# Design review: a minibinder against thiamine-phosphate synthase

Target, thiamine-phosphate synthase from Pseudomonas syringae pv. tomato: MKLRGLYAITDSQLLTGKFLSYVEAALDGGVTLLQYRDKTGDDSRRLREATELLKLCERYKTRLIINDDAELAARLGVGVHLGQTDGSLPDARALLGHKAIVGATCHGQLELAEQAKADGATYVAFGRFFNSQTKPGAPAVPLDLIAQVRARVHLPIAVIGGITLENAPQLVEHGADLLAVVHGLFGAETPQEVTRRAKAFMALL

Starting binder, 73 residues: MLNLSSSERAALLRRLDELRDEFNDIYKKIIGRFVANNDFSEPGSEPERVLRALFALRGAFHEAYMAARRAVQ

Backbone model:
């Protein structure tokens, strides 16, 4: 499977009051992966929202990924994305089976990506590349890392952190497969603008 | 625990993993189509009870699969 495209990531605060309408607008724009990311800690809300997102993703033929929670992913029959403190990649692989998408946060470190591949990851994720609210002098992950990872790891490469339509082309040029976007997509003022942004991101890939 | 040869153990573990993958494939189809075609929002409704039973089936299968793997190892 070639995993390439727009990887939309939800944010509960950004999407307050517009969650399903904005997600549906993004899916209508051709999003490849949708990650459900909720930081509230309310398990019943997470289950309800993730189940509603599964319903939408089935309709639009987009793949749903659950952030952090491999058990919720298993309940819904979908993939998971794990950070470095979110539990064991091998355990998630055993739970979800060999076909499930299992993603891994690797920050800016090639070694983490090599370990994630050995542990059964489907894709590796790097960020943050752009910090729009911090001073320009703050260190960002260097773009050269994308090419280094591509040469050594041979898995789809997701890039994240402050991605916008203006800065995304350079990530694609350096070899990114998945553009993981939160505010650059869902920060739009209307659902129609979300759809237009999703289509524009997809056209870069 | 099962007094298996090295090759018997490997073969059984491989078959158990194939069973898990087949279950996951079937379950994914069932859960996806179920949520796409039903309104499960009302607590206690038949669709909501079926959804909870599907979640329970998934969890119970995984527990049994892991126990079987431990017994074979």
């Amino acid at each position: 499977m070639k995993l390439r495209g727009l990887y939309a990531i939800t944010d509960s605060q950004l999407l307050t009051g517009k969650f399903l309408s904005y997600v549906e607008a993004a899916l209508d724009g051709g999003v490849t992966l949708l990650q459900y990311r909720d930081k509230t800690g309310d398990d019943s809300r997470r289950l309800r929202e993730a189940t509603e997102l599964l319903k939408l993703c089935e309709r639009y033929k987009t793949r749903l990924i659950i952030n952090d929670d491999a058990e919720l992913a298993a309940r819904l029959g979908v993939g998971v994305h794990l950070g470095q403190t979110d539990g064991s990649l091998p355990d998630a692989r055993a739970l979800l089976g060999h076909k499930a998408i299992v993603g891994a946060t690797c920050h800016g470190q090639l070694e983490l990506a090599e370990q994630a591949k050995a542990d059964g990851a489907t894709y590796v994720a790097f960020g943050r590349f752009f910090n729009s609210q911090t001073k320009p002098g703050a260190p960002a992950v260097p773009l050269d890392l994308i090419a280094q990872v591509r040469a050594r790891v041979h898995l789809p490469i997701a890039v994240i952190g402050g991605i916008t339509l203006e800065n995304a082309p350079q990530l694609v040029e350096h070899g990114a497969d998945l553009l993981a976007v939160v505010h650059g997509l869902f920060g739009a003022e209307t659902p129609q603008e979300v759809t237009r942004r999703a289509k524009a991101f997809m056209a870069l890939l | 625990m099962l007094n298996l040869s090295s090759s018997e153990r490997a073969a059984l573990l491989r078959r158990l993993d194939e069973l898990r993958d087949e279950f996951n494939d079937i379950y994914k189809k069932i859960i996806g189509r179920f949520v796409a075609n039903n309104d499960f929002s009302e607590p206690g409704s038949e669709p909501e009870r079926v959804l909870r039973a599907l979640f329970a089936l998934r969890g119970a299968f995984h527990e049994a699969y892991m126990a079987a793997r431990r017994a074979v190892q």

The site spans three stretches of the target: a helical face from Leu47 to Glu58, a helix end from Ala74 to Gly77, and another helix end and loop from Arg93 to Lys99. It offers leucine side chains for nonpolar contact and exposed backbone for hydrogen bonding. The binder meets it with two helices and the loop between them.

Each round applies several mutations to the running best. All structures and outcomes here come from computation, and none has been measured experimentally.

## 1. Asp25Trp/Ala36Trp/Phe40His

On the binder's first helix, Asp25 forms a salt bridge with target Lys99, and Ala36 grazes target Lys55 and Glu58. In the loop, Phe40 rests against target Thr51. These mutations yield a much looser predicted binder and are dropped.

Trp36 reaches target Lys55 and Arg59, and His40 still meets Thr51. However, Trp25 finds no steady partner, and binder Asn38 loses its backbone hydrogen bond to target Lys55. The added bulk probably cannot repay the lost polar contacts.

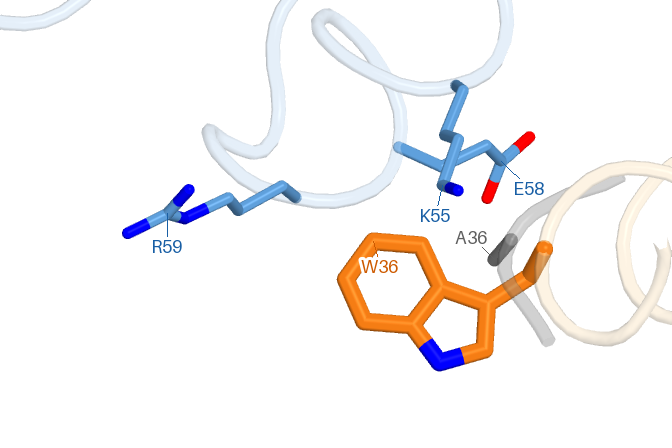
Ala36Trp beside target Lys55, Glu58 and Arg59, with the old side chain gray, the new one orange and target residues blue. In every panel, a dashed line is a polar contact in that particular model; the text follows the consensus of the predictions, so the two can differ.

## 2. Arg20Ile/Asp21Gln

On the first helix, Arg20 hydrogen-bonds to the backbone of target Ala94 and lies against Gly97, while Asp21 bonds to the backbone of target His98. The pair of mutations makes predicted binding weaker and is not kept.

Gln21 preserves the His98 contacts, but Ile20 has no steady contact, and binder Asn24 loses its bond to target Leu96. Losing arginine's reach and hydrogen-bond donors may contribute, though neither mutation is tested alone.

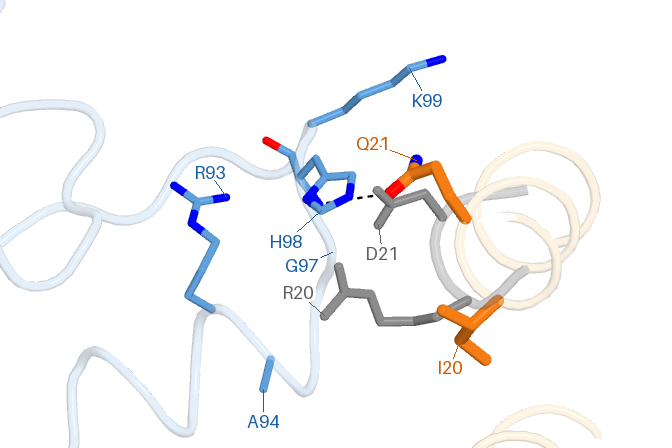
Arg20Ile and Asp21Gln near target Ala94, Gly97 and His98.

## 3. Tyr27Val/Tyr65Phe

Tyr27, on the first helix, lies against target Arg75 and hydrogen-bonds to its backbone. Tyr65, on the second, only brushes target Ala94. The mutated design is predicted to bind the target far worse, so the starting design stays.

Val27 makes no steady contact, Phe65 remains marginal, and the binder shifts, losing contacts with target His98 and Lys99. A small valine supplies neither tyrosine's broad ring nor its hydroxyl, which suggests that Tyr27 helps set the binder's position.

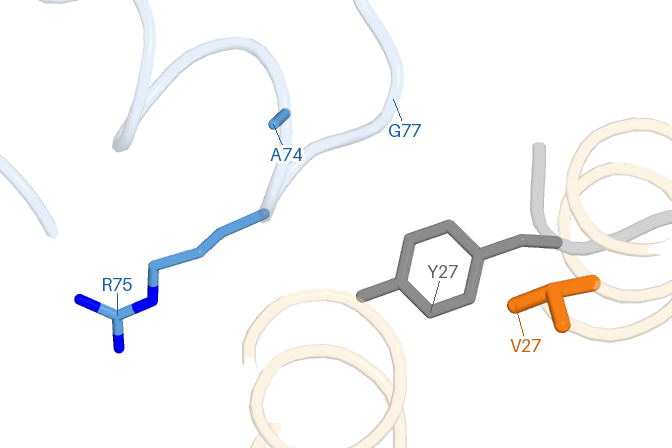
Tyr27Val with target Ala74, Arg75 and Gly77.

## 4. Lys28Arg/Arg58Gln

Lys28, on the first helix, hydrogen-bonds to the backbone of target Gly77. Arg58, on the second, bonds to the backbones of target Ala74 and Leu95. Applied together, the mutations yield a tighter predicted binder, which becomes the running best.

Arg28 keeps the Gly77 bond, while Gln58 gives up both backbone bonds and sits against target Ala74 and Arg75. The contacts do not explain the gain, although removing a positive charge near target Arg75 may help.

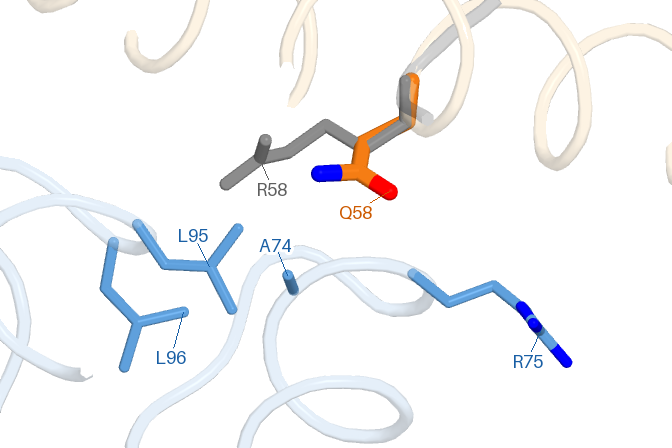
Arg58Gln among target Ala74, Arg75, Leu95 and Leu96.

## 5. Phe40Arg/His62Phe

Loop residue Phe40 touches target Thr51, and His62 on the second helix touches target Leu95. The mutations make essentially no difference to predicted binding and are set aside.

Arg40 forms a salt bridge with target Glu52, and Phe62 covers target Ala94 as well as Leu95. Binder Asn38 again loses its bond to target Lys55, so gains and losses may cancel.

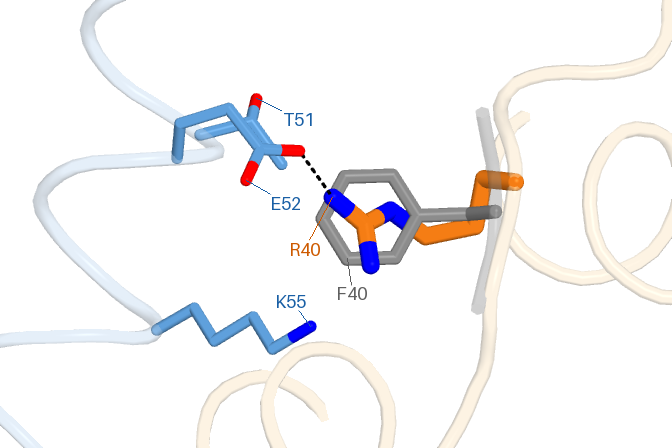
Phe40Arg near target Thr51, Glu52 and Lys55.

## 6. Arg28Lys/Ile31Val/Gly32Leu

Along the first helix, Arg28 bonds to the backbone of target Gly77, Ile31 skims target Arg75 to Gly77, and Gly32 just reaches target Glu58. This variant is expected to bind about as well as the running best, which stays.

Val31 settles against target Leu76, and Leu32 against Leu54 and Glu58, while Lys28 touches Gly77 without a hydrogen bond. The extra nonpolar contact may merely offset that loss.

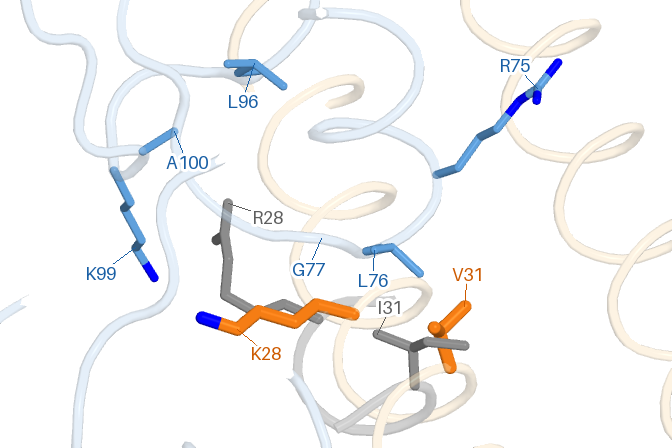
Arg28Lys and Ile31Val with target Arg75, Leu76, Gly77 and Lys99.

## 7. Asn24Met/Glu63Arg

Asn24, on the first helix, hydrogen-bonds to the backbone of target Leu96. Glu63, on the second, has no steady target contact. The mutations yield a tighter binder in the model, and both are carried forward.

Met24 trades the hydrogen bond for packing against Leu96, and a flexible nonpolar chain plausibly suits this leucine-lined spot. Arg63 finds no partner, but an indirect effect of its reversed charge cannot be excluded.

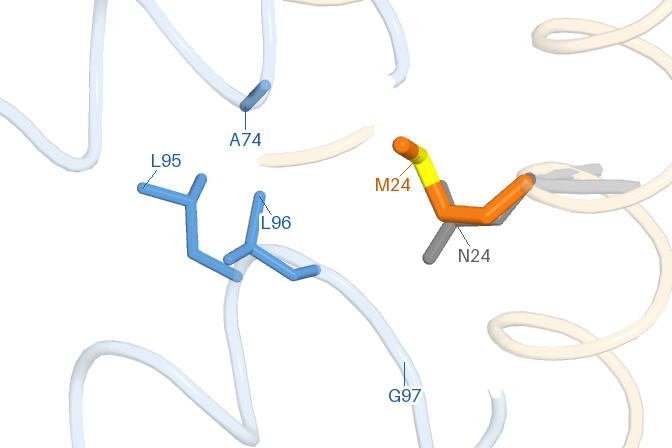
Asn24Met beside target Ala74, Leu95, Leu96 and Gly97.

## 8. Val35Glu/Ala36His/Gln58Ser

Near the end of the first helix, Val35 contacts target Leu54 and Lys55, and Ala36 contacts target Glu58. Binder Gln58 rests on target Ala74. The mutations make predicted binding far weaker and are discarded.

The binder can no longer be placed reliably, so its new contacts are unknown. One plausible cause is that Glu35 brings a charge against target Leu54, near the like charge of target Glu58.

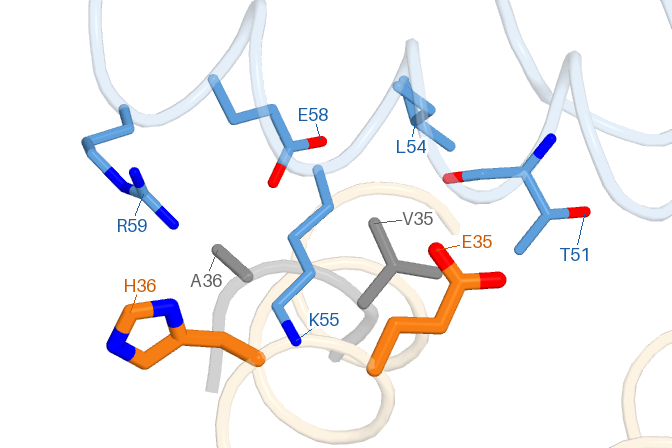
Val35Glu and Ala36His with target Thr51, Leu54, Lys55 and Glu58.

## 9. Tyr27Glu/Ile31Tyr/Gly32Tyr

Binder Tyr27 bonds to the backbone of target Arg75 and lies across Arg75 and Gly77. Ile31 and Gly32 lightly touch the target around Leu76 and Leu54. The changes make the design bind far worse in the prediction, and none is kept.

No dependable binding arrangement emerges. Removing the ring at position 27 probably costs an anchor, and two adjacent tyrosines may crowd the interface.

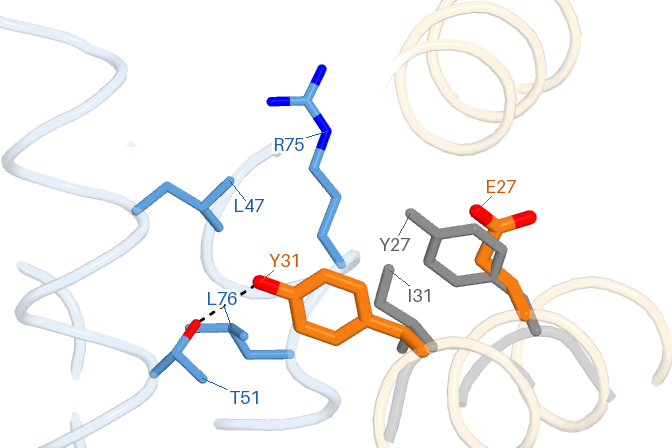
Tyr27Glu and Ile31Tyr, with the old binder laid onto the new pose, near target Leu47, Thr51, Arg75 and Leu76.

## 10. Asn3Asp/Ile31Val

Asn3, near the binder's amino terminus, has no steady target contact. Ile31 grazes target Leu54 and Arg75 to Gly77. The pair yields a binder predicted to be equivalent to the running best and is not adopted.

Val31 remains a marginal contact. Binder Val35 gains target Thr51, while Arg28 loses its bond to target Gly77. The carbon removed at position 31 appears dispensable.

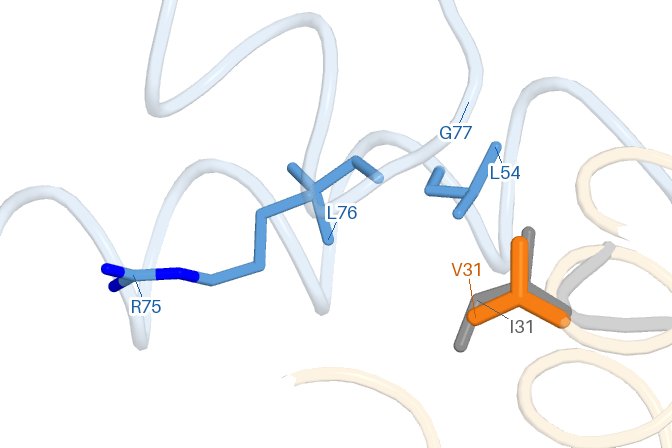
Ile31Val beside target Leu54, Arg75, Leu76 and Gly77.

## 11. Asp21Tyr/Tyr65Phe

Binder Asp21 hydrogen-bonds to both the backbone and the side chain of target His98, and Tyr65 brushes target Ala94. The mutations make computed binding weaker, leaving the running best unchanged.

Tyr21 lies against target Ala94 and Gly97, the contacts that binder Arg20 now loses, and Phe65 has no steady partner. Binder Arg28 gains contacts around target Lys99, but these apparently do not compensate for a ring that abandons His98 and may displace Arg20.

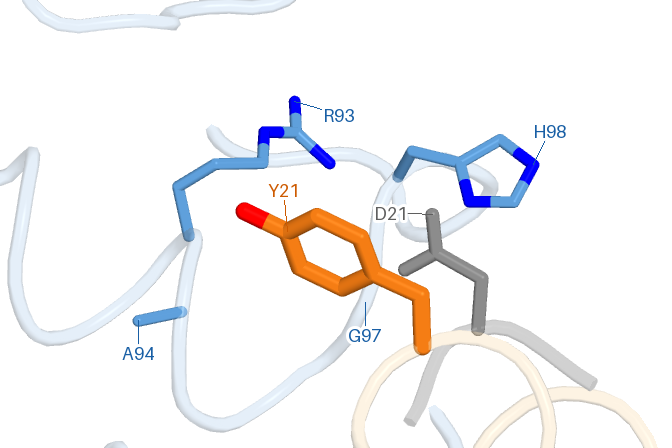
Asp21Tyr near target Arg93, Ala94, Gly97 and His98.

## 12. Arg20Thr/Ile31Leu/Gly32His

Binder Arg20 engages target Ala94 and Gly97, whereas Ile31 and Gly32 only skim the patch around target Leu54 and Leu76. The design is predicted to bind about the same with these mutations, and they are not retained.

Leu31 meets target Leu76. His32 rests on target Leu54 and hydrogen-bonds to Glu58 and the backbones of Leu76 and Gly77. Against that, Thr20 hardly reaches the target, and binder Arg28 and Lys29 sit near the like charge of target Lys99. These effects likely balance.

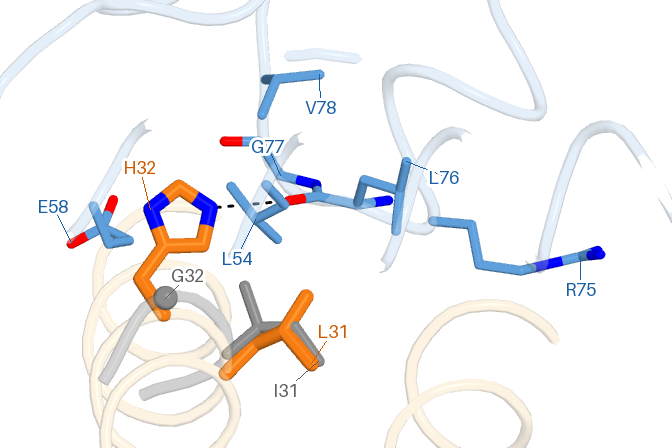
Ile31Leu and Gly32His with target Leu54, Glu58, Leu76 and Gly77.

## 13. Ile26Val/Gly32Ala/Gln73Glu

Ile26 on the first helix and Gln73 at the binder's end have no steady target contact, and Gly32 grazes target Leu54 and Glu58. The mutations yield a predicted equal of the running best, which stays in place.

Ala32 contacts target Glu58, and binder Ile31 closes on target Leu76, but Tyr27 and Arg28 lose interactions with target Gly77. The added methyl group seems to fit without a clear net benefit.

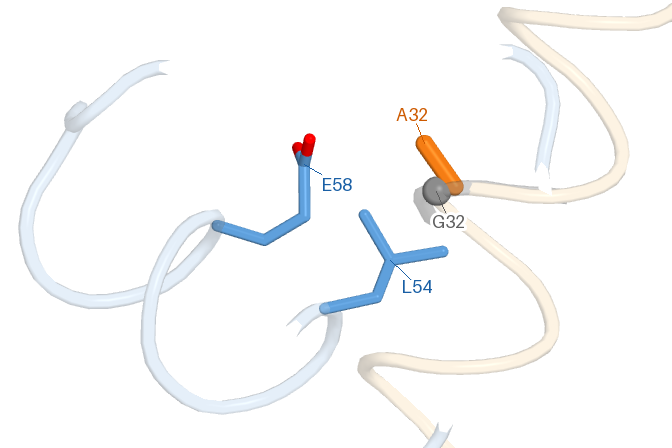
Gly32Ala beside target Leu54 and Glu58.

## 14. Gln58Ile/Tyr65Val

On the second helix, Gln58 touches target Ala74 and Tyr65 skims target Ala94. The mutations make modelled binding weaker and are dropped.

Ile58 still touches Ala74, while Val65 has no steady contact. Binder Arg20 loses target Gly97, and Arg28 its bond to target Gly77. These modest changes do not clearly explain the result. Both new side chains branch at the beta carbon, which may make the helix less stable.

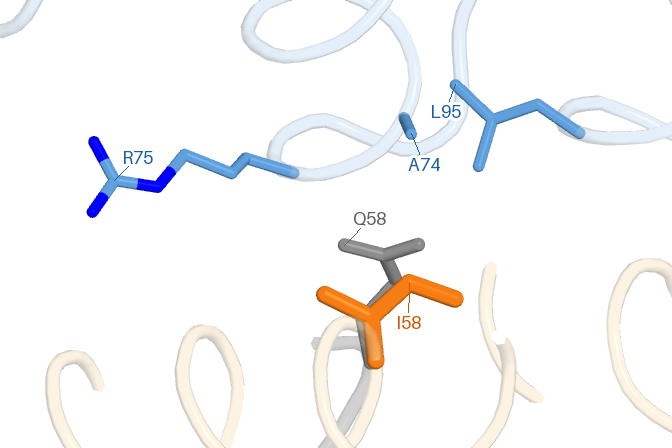
Gln58Ile with target Ala74, Arg75 and Leu95.

## 15. Met24Asn/Arg28Lys/Gln58Arg

Binder Met24, Arg28 and Gln58 contact target Leu96, Gly77 and Ala74, respectively. Restoring their starting residues is predicted to make the design bind worse, so the running best stands.

Asn24 and Arg58 recover their hydrogen bonds to the target backbone, while Lys28 scarcely reaches Gly77. Such bonds may not repay the cost of stripping water from these polar groups. Because Arg63 is still present, it seems unlikely to account for the earlier gains by itself.

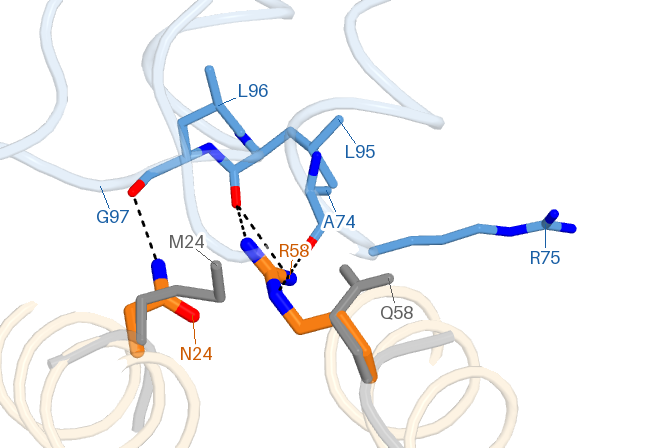
Met24Asn and Gln58Arg near target Ala74, Arg75, Leu95 and Leu96.

## 16. Ile31Val/Gly32Ala/Arg52Phe

Binder Ile31 and Gly32 lightly touch the target around Leu76 and Glu58. Arg52, on the second helix, has no steady partner. Together the mutations yield a slightly tighter predicted binder, the new running best.

Val31 meets target Leu76, Ala32 meets Glu58, and Phe52 meets Leu47, although binder Arg28 loses its bond to target Gly77. Val31 and Ala32 each appear in earlier neutral rounds, so the new nonpolar contact at Leu47 is a plausible contributor, but no variant isolates it.

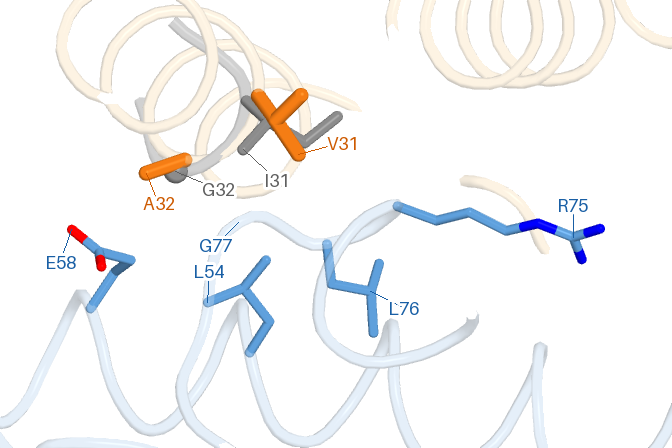
Ile31Val and Gly32Ala with target Leu54, Glu58 and Leu76.

## 17. Arg20Glu/Met24Ile/Tyr27Leu

Binder Arg20 and Tyr27 hydrogen-bond to the backbones of target Ala94 and Arg75, respectively, and Met24 lies against target Leu96. The mutations make predicted binding far weaker and are rejected.

The model gives no trustworthy placement. Neither glutamate nor leucine can donate the side-chain hydrogen bond of the residue it replaces, and isoleucine lacks methionine's reach, so several supports probably fail together.

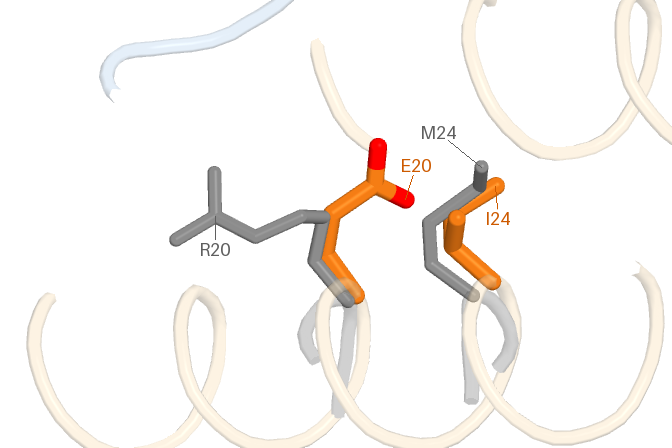
Arg20Glu and Met24Ile, with the old binder laid onto the new pose and no target residue near enough to draw.

## The best design and what the target favors

The best design comes from round 16 and is predicted to bind far better than the start, with a confidently modelled interface. It carries Asn24Met/Lys28Arg/Ile31Val/Gly32Ala/Arg52Phe/Arg58Gln/Glu63Arg.

Final sequence: MLNLSSSERAALLRRLDELRDEFMDIYRKIVARFVANNDFSEPGSEPERVLFALFALQGAFHRAYMAARRAVQ

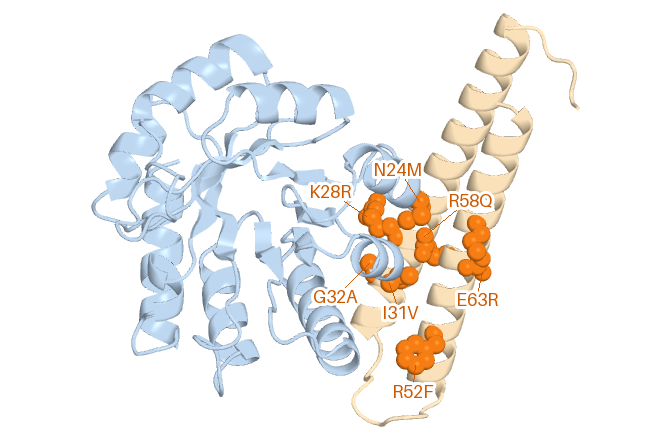
The whole final complex, with the target pale blue, the binder pale orange and side chains that differ from the start as orange spheres.

The predictions favor a first helix that presents polar groups to the target's helix ends and loops: Arg20 to the Ala94 backbone, Asp21 to His98, Asp25 to Lys99 and Tyr27 to Arg75. Every variant lacking Tyr27 fares far worse, though each also carries other mutations.

Around these, they favor largely nonpolar contact: Met24 on target Leu96, Val31 on Leu76, Val35 on Thr51 and Leu54, and Phe52 and Phe55 around Leu47. Binder Arg28 and Gln58 are favored as a pair, beside target Gly77 and Ala74. Binder Asn38, Phe40 and His62 complete the interface at target Lys55, Thr51 and Leu95, and positions 32, 40 and 62 tolerate some variety.

The predictions disfavor combinations that put large aromatics in place of binder Asp21 or Asp25, a charge at position 35, or beta-branched residues at 58 and 65. Extra hydrogen bonds alone do not ensure better predicted binding. The favored design keeps the polar anchors of the first helix and fits nonpolar side chains against the target's leucines.